Redesigning a two-helix minibinder against a Mesorhizobium endonuclease domain-containing protein

The target is an endonuclease domain-containing protein from an unclassified Mesorhizobium, and the sequence used here may be just one domain of it.

Target sequence: MRGAIEGLHARKQAPIGPYVADFVLHEKNLVIEVDGEHHFTPEQMEKDRTRDAWFGRQGYRVLRFSTGGLANSFDGCIEEILGEVGVM

Starting binder, 89 residues: MSKSSRSSEALEELARIITEELEAQFEKAEERVNEMIEERAKKAGPEDRERLEKLKEVLFALADDAIEKFKEEQKELLKEAAKEEEEAQ

The two are predicted to dock like this:
Amino acid sequence: MRGAIEGLHARKQAPIGPYVADFVLHEKNLVIEVDGEHHFTPEQMEKDRTRDAWFGRQGYRVLRFSTGGLANSFDGCIEEILGEVGVM
Amino acid sequence: MSKSSRSSEALEELARIITEELEAQFEKAEERVNEMIEERAKKAGPEDRERLEKLKEVLFALADDAIEKFKEEQKELLKEAAKEEEEAQ
């Protein structure tokens, strides 16, 4: 039985190294982060850069969405996720 | 009671309206996700159908998480606005 039988497993609040990811799809090495409206300060953006670089060195790709972005263009966010996991 | 109380009520009403609008947008988006997944499932074999259903579960969980985070932010903003009004008297 190959990987197609396992499907996709999503974990919420997944501990990965020194971080806790909002969502991870381990089968696709994909981390999905959902950020609140107050997240986008220069200090937090620098922390995000450090966090995302660490995930990248571990082989993960990071998709980051704001709550406002999800609310306003959820279809676009979904298409982005579908593209990353290879489901057209 | 006071203008401070009226200001808090106005802010609470605005936050409620904005939250209801965002929840409505997510409900519409979830309906569209159902359509997208079912359309792709028609082209897929049995194993791919299971994967698509799992993906749908993930997408709905993302929407729920975003709504929860938005609601928490609104509660914090209202608490801070109320404190600022008390301290400003």

Everything below, structures and outcomes alike, was computed by a model that scores interfaces; nothing was measured in a lab.

The first design changed two binder residues: Ala29Asn on the first helix and Glu73Asp on the second. The starting binder had no pose the model was sure of, so the old contacts can't be described. With both mutations in place, predicted binding to the target went up, and this became the running best. Asn29 now sat against the target's Phe74, while Asp73 lay against Gly36 and its side chain hydrogen-bonded to the backbone of Glu37. Aspartate keeps glutamate's charge on a shorter side chain, which may suit this spot, though the two changes weren't tested apart.

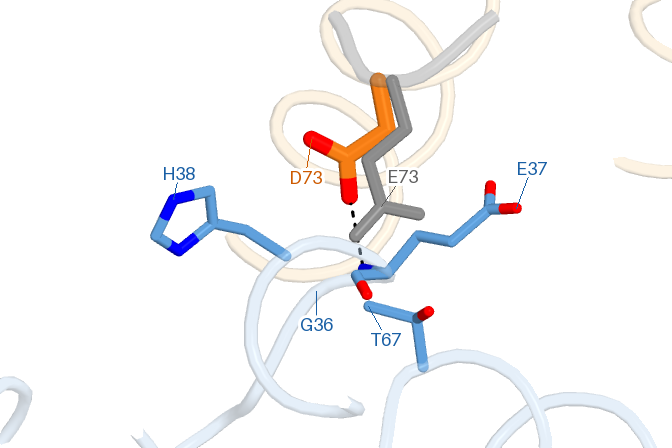
Close-up of Glu73Asp, with the old side chain in gray, the new one in orange, and target residues Gly36, Glu37, His38 and Thr67 in blue. Here and below, any dashes link polar atoms that lie close in one sampled model; the text counts only contacts that most of the models share.

Next came Glu50Phe and Leu62Tyr, both on the binder's second helix. Glu50 had been touching the target's Ile5, and Leu62 was buried among Phe23, Ile32, Val34, Leu70 and Ile81. Owing to this pair, the complex was predicted to weaken severely, so the running best stayed put. The model lost its clear pose, leaving no new contacts to read. One plausible reason is that tyrosine brings bulk and a polar hydroxyl to a greasy pocket that leucine had filled.

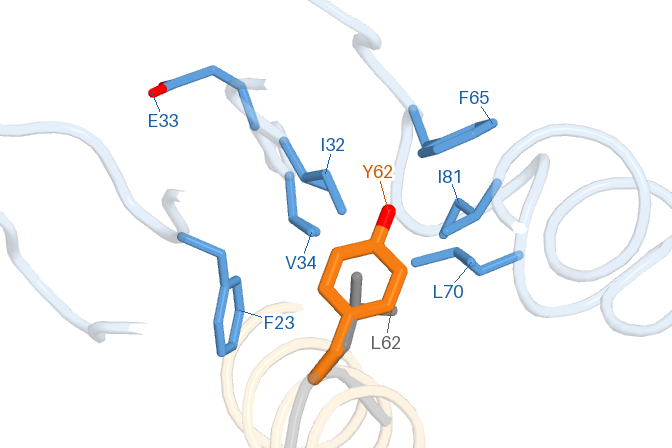
Close-up of Leu62Tyr, with target residues Phe23, Ile32, Val34, Leu70 and Ile81 among those drawn.

The third design paired Ala61Asp with Asp65Leu, again on the second helix. Ala61 had made only slight contact with the target's Phe23. Asp65 leaned on Phe23 too, but its negative charge sat close to that of the target's Asp22. The variant was annotated as affinity-enhancing by prediction, and it was carried forward. Asp61 now reached Lys12 as well as Phe23, and Leu65 covered Asp22, Phe23 and Val34. Removing a clash of like charges and adding a greasy side chain probably helped, as might an acid placed near a lysine.

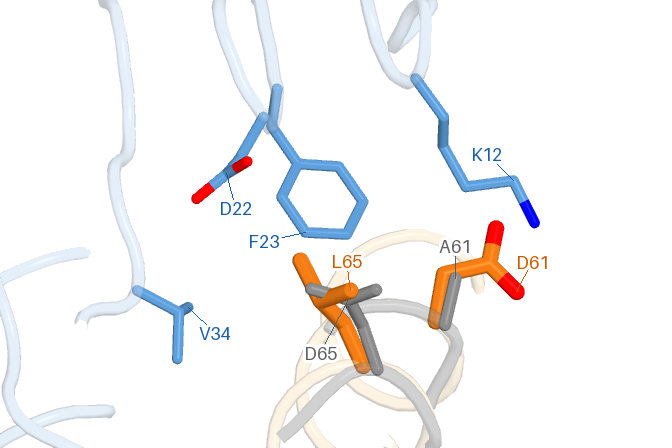
Close-up of Asp65Leu and Ala61Asp beside target residues Lys12, Asp22, Phe23 and Val34.

Then Pro46Arg was combined with Leu62Glu. Pro46 had no lasting contact with the target, while Leu62 still rested on Phe23. Predicted binding went down by a wide margin, and the running best was kept. Once more the model found no pose it trusted. A charged glutamate is a poor match for the greasy target residues around position 62, which is the likelier source of the trouble, though Pro46Arg can't be ruled out.

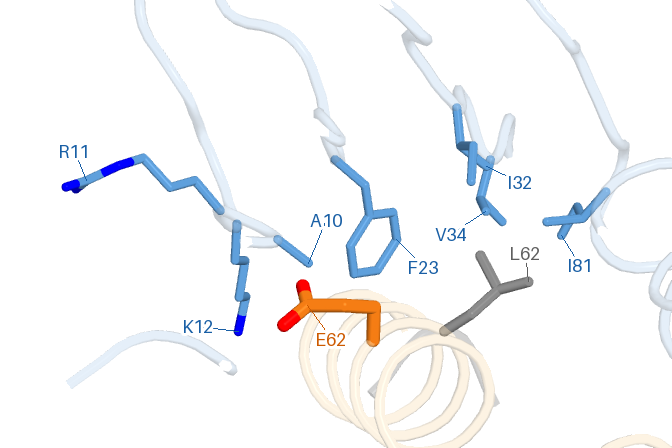
Close-up of Leu62Glu, with target residues including Phe23, Ile32, Val34 and Ile81.

The fifth design carried Leu22Met on the first helix and Lys54Gln on the second. Leu22 had touched nothing consistently, and Lys54 only grazed the target's Gly7 and Leu8. With these two mutations the complex was predicted to strengthen, giving a new running best. Met22 now met Ala71, and Gln54 settled on Gly7 and Leu8, its side chain hydrogen-bonding to the backbone of Leu8. Asn29 also gained hydrogen bonds to the backbone of Leu70 and Ala71, although a few contacts elsewhere were lost. An uncharged polar side chain seems a good fit for this exposed loop.

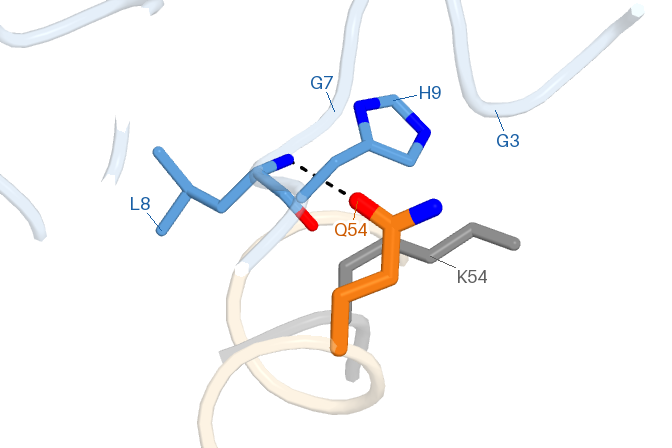
Close-up of Lys54Gln at the target loop, showing Gly3, Gly7, Leu8 and His9.

Gln25Asn, on the first helix, was tried with Glu50His on the second. Gln25 had lain against the target's Ala71, and Glu50 had only brushed Arg2. The variant was annotated as affinity-lowering by the model, so it was set aside. Asn25 had just a light touch on Ala71 and Asn72, and one of Asn29's hydrogen bonds disappeared, even though His50 picked up Ile5. Asparagine is shorter than glutamine, which may explain the looser contact.

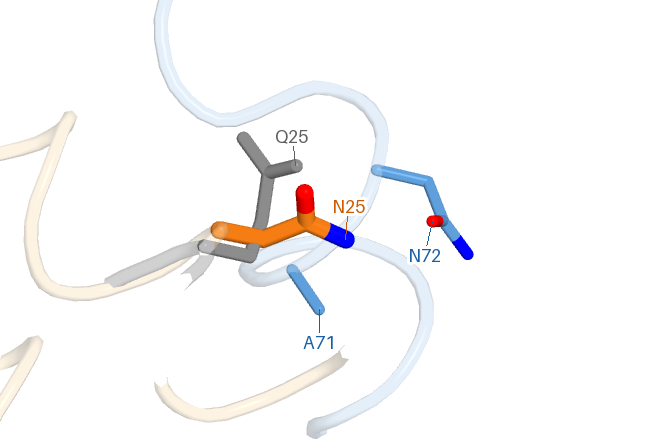
Close-up of Gln25Asn near target residues Ala71 and Asn72.

The seventh design changed Met36Gly on the first helix and Gln54Phe on the second. Met36 had covered the target's Asp75, Ile78 and Glu79, while Gln54 held Gly7 and Leu8. Predicted binding fell, and the running best stood. Gly36 touched nothing steadily. Phe54 spread over Leu8, His9, Ala10 and Leu25, but gave up the hydrogen bond to Leu8. Losing methionine's whole side chain likely cost something, and so may losing that bond; the design can't separate them.

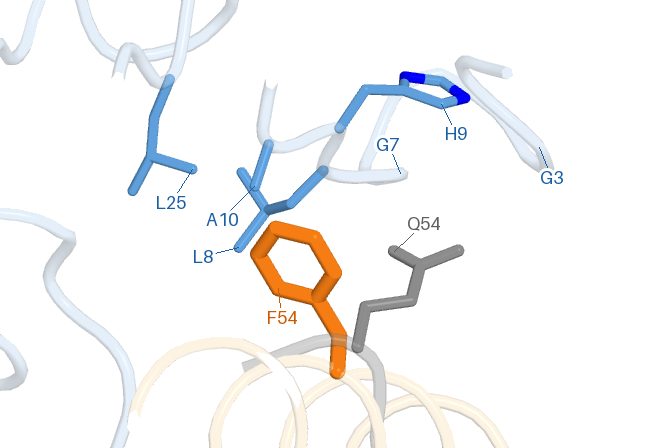
Close-up of Gln54Phe, with target residues Gly7, Leu8, His9, Ala10 and Leu25 among those drawn.

Gln25Glu came next, together with Asp73Tyr. Gln25 still rested on Ala71, and Asp73 touched Gly36 and His38 while hydrogen-bonding to the backbone of Glu37. Owing to these mutations, the complex was predicted to weaken, and neither was kept. Glu25 made only slight contact with Ala71, Tyr73 kept just Glu37 and without the hydrogen bond, and both of Asn29's backbone bonds vanished. The lost hydrogen bonding is a reasonable suspect.

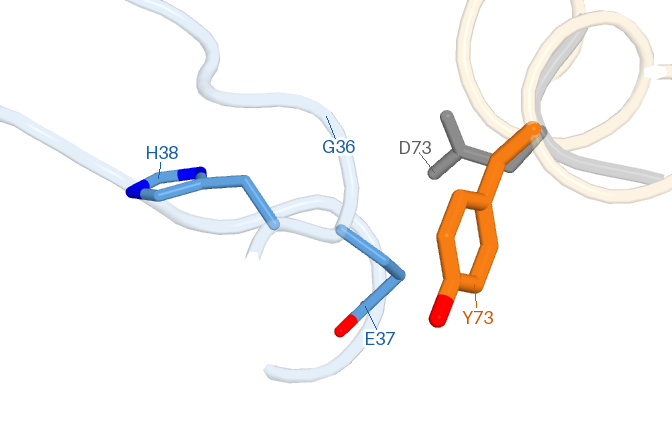
Close-up of Asp73Tyr by target residues Gly36, Glu37 and His38.

Two second-helix mutations followed, Arg51Val and Gln54Asn. Arg51 had covered the target's Leu8 and Val87, but with its positive charge near that of Lys28. Gln54 was still bonded to Leu8. The variant was annotated as affinity-preserving in the prediction, and the running best remained. Val51 kept Val87 and escaped the like charge but lost Leu8; Asn54 kept its backbone hydrogen bond and lost Gly7. Those small gains and losses may roughly cancel.

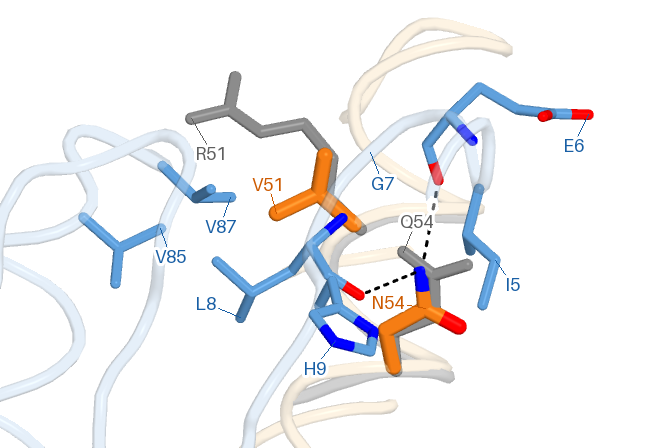
Close-up of Arg51Val and Gln54Asn, with target residues including Ile5, Gly7, Leu8 and Val87.

The tenth design made three changes: Arg32Gly on the first helix, and Leu65Val and Lys69Asp on the second. Arg32 formed a salt bridge with the target's Asp75, Leu65 covered Asp22, Phe23 and Val34, and Lys69 paired with Asp22 while hydrogen-bonding to the backbone of Val34. Predicted binding dropped steeply, and the design was dropped too. Gly32 reached nothing, Val65 no longer met Asp22, and Asp69 had only faint contact with Val34 and Thr67. Two salt bridges were gone, and a negative charge had been placed near Asp22, which probably explains much of the fall.

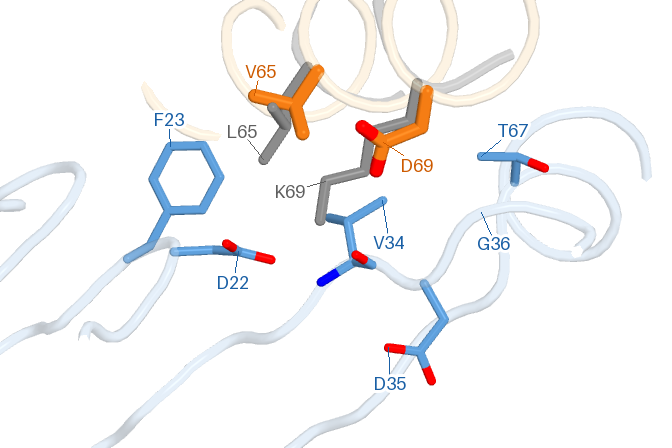
Close-up of Leu65Val and Lys69Asp, with target residues including Asp22, Phe23, Val34 and Thr67.

Another triple followed: Glu12Lys on the first helix, with Asp48Met and Leu62Ile on the second. Neither Glu12 nor Asp48 had a steady partner, and Leu62 sat on Phe23 and Leu70. The complex was predicted to hold about as well as before, so the running best didn't change. Lys12 still touched nothing, Met48 found Val87, and Ile62 added Ile32 to its neighbors. Ile62 is as greasy as leucine, which fits the small effect, while contacts lost elsewhere may have offset the gains.

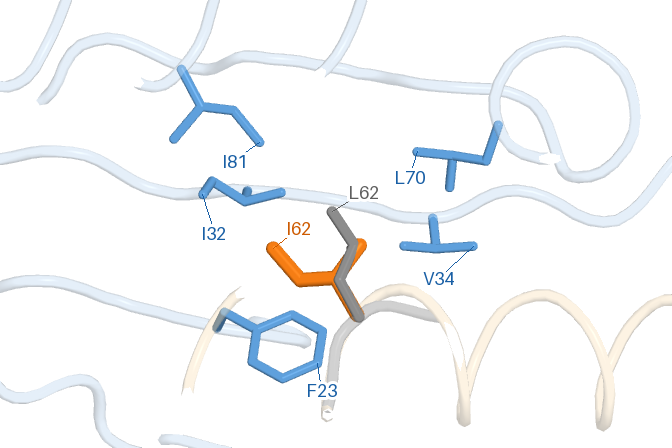
Close-up of Leu62Ile among target residues Phe23, Ile32, Val34, Leu70 and Ile81.

Phe26Glu, on the first helix, was then joined with Leu59Trp on the second. Phe26 had lain against the target's Leu70 and Ala71, and Leu59 against Ile78. The variant was annotated as strongly affinity-lowering by the model and was not carried forward. Glu26 lost both of its contacts, whereas Trp59 still met Ile78. Swapping a greasy aromatic ring for a charge on this surface is the more obvious problem, though tryptophan's bulk could have added to it.

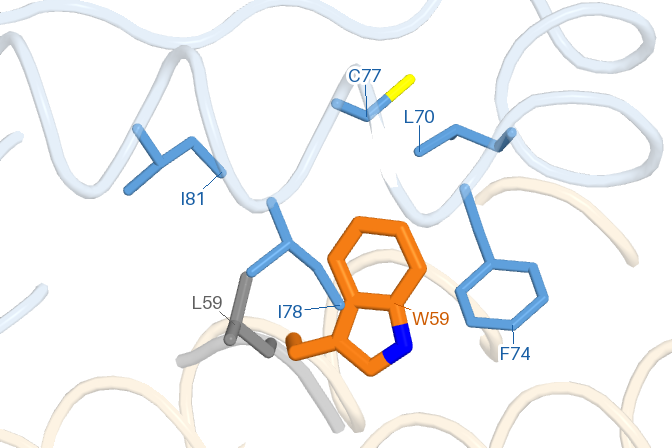
Close-up of Leu59Trp, with target residues Leu70, Phe74, Ile78 and Ile81 among those drawn.

The next design held Leu59Lys and Ala66Val. Leu59 touched Ile78 and Ala66 touched Leu70. Predicted binding went down sharply, and the running best survived. Oddly, Lys59 reached both Phe74 and Ile78, and Val66 covered Thr67 and Leu70, so the listed contacts don't account for the size of the drop. Putting a charge among greasy neighbors may be part of it.

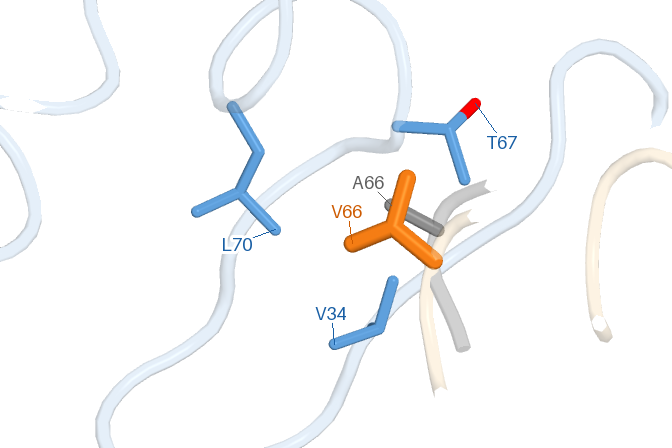
Close-up of Ala66Val near target residues Val34, Thr67 and Leu70.

Arg32His and Leu62Met came as a pair. Arg32 held its salt bridge with Asp75, and Leu62 rested on Phe23 and Leu70. Owing to the two mutations, the complex was predicted to strengthen, and the design became the new running best. His32 kept a hydrogen bond to Asp75, and Met62 touched Phe23, Ile32, Phe65 and Ile81. Methionine is long, flexible and greasy, which may let it reach more of this pocket.

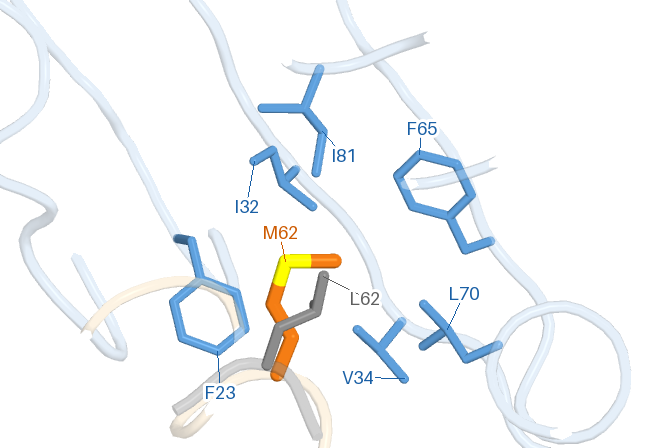
Close-up of Leu62Met in the pocket, with target residues including Phe23, Ile32, Phe65 and Ile81.

Met62Ser and Ala66Ser were tried next. Met62 had the contacts just described, and Ala66 sat on Thr67. The variant was annotated as affinity-lowering, with a large predicted loss, and was discarded. No trustworthy pose remained. Serine is small and polar, so it can't fill a greasy pocket as methionine does.

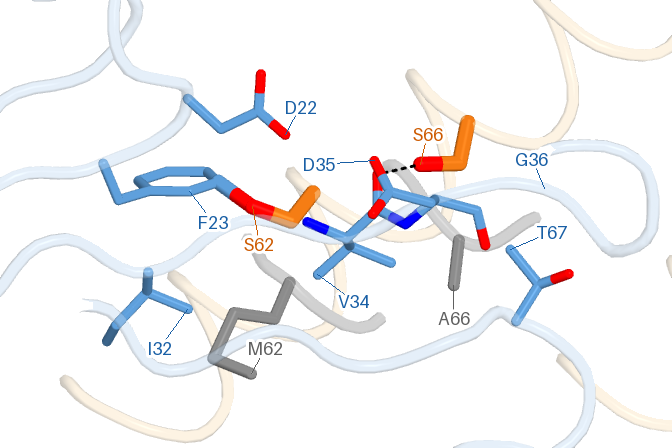
Close-up of Met62Ser and Ala66Ser, with target residues including Phe23, Ile32, Val34 and Thr67.

The sixteenth design combined Glu47Lys, Glu57Lys and Val58Leu, all on the second helix. Neither glutamate touched the target steadily, and Val58 met only Ala10. Predicted binding rose, and the triple was carried forward. Both lysines still lacked steady contacts, but Leu58 now covered Ala10, Phe23, Leu25 and Ile32. The larger greasy side chain is the likeliest contributor, though the lysines weren't tested separately.

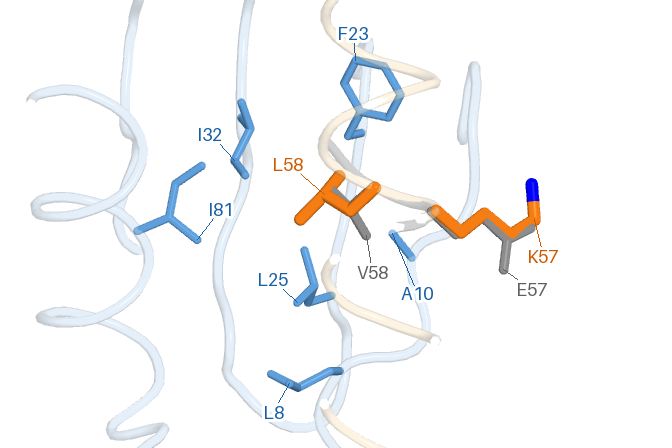
Close-up of Val58Leu and Glu57Lys, with target residues including Ala10, Phe23, Leu25 and Ile32.

Last came Glu27Lys on the first helix, with Leu59Ile and Ala63Leu on the second. Glu27 and Ala63 had no lasting contacts, and Leu59 sat on Phe74 and Ile78. The complex was predicted to stay about as strong as before, so the running best was retained. Lys27 touched nothing, Ile59 kept both neighbors, and Leu63 gained Phe74. Ile59 is a like-for-like greasy swap, and Leu63's extra contact brought no clear benefit.

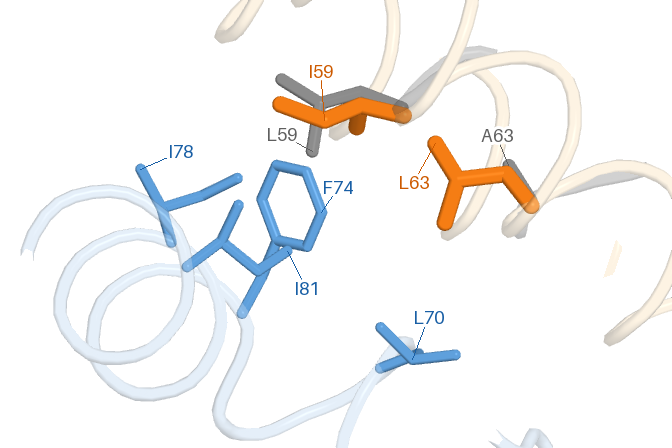
Close-up of Leu59Ile and Ala63Leu beside target residues Leu70, Phe74, Ile78 and Ile81.

The overall best was therefore the sixteenth design, the one with Glu47Lys, Glu57Lys and Val58Leu. It was predicted to be far better than the starting binder, with a confident interface.

Final binder: MSKSSRSSEALEELARIITEEMEAQFEKNEEHVNEMIEERAKKAGPKDRERLEQLKKLLFDMADLAIEKFKEDQKELLKEAAKEEEEAQ

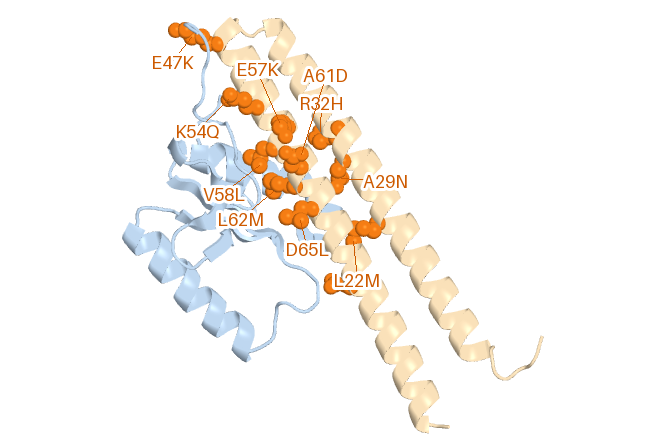
The whole final complex, with the target in pale blue, the binder in pale orange, and side chains that differ from the start as orange spheres.

So what does this target want? The predictions favor a greasy core on the binder's second helix. Position 62 matters most clearly: methionine or leucine suits the pocket around Phe23, Ile32 and Ile81, isoleucine was tolerated, and every design with tyrosine, glutamate or serine there fared far worse. Leucine looks good at 58 and 65, and leucine or isoleucine at 59, where designs with tryptophan or lysine did badly.

On the first helix, Phe26 and Met36 are worth keeping against Leu70, Ala71 and Ile78, and Gln25 did better than designs with asparagine or glutamate. Around the edges, polar side chains have particular jobs: Asn29 bonds to the backbone of Leu70 and Ala71, His32 to Asp75, Gln54 to the loop at Ile5 and Leu8, and Asp73 to the backbone of Glu37. Lys69 pairs with the target's Asp22, so a negative charge near there is best avoided.

Avoid, too, charges or small polar residues in the greasy core, and glycine at 32 or 36. Most of these mutations were tested in company, so the lessons about single positions remain tentative, with position 62 the best supported.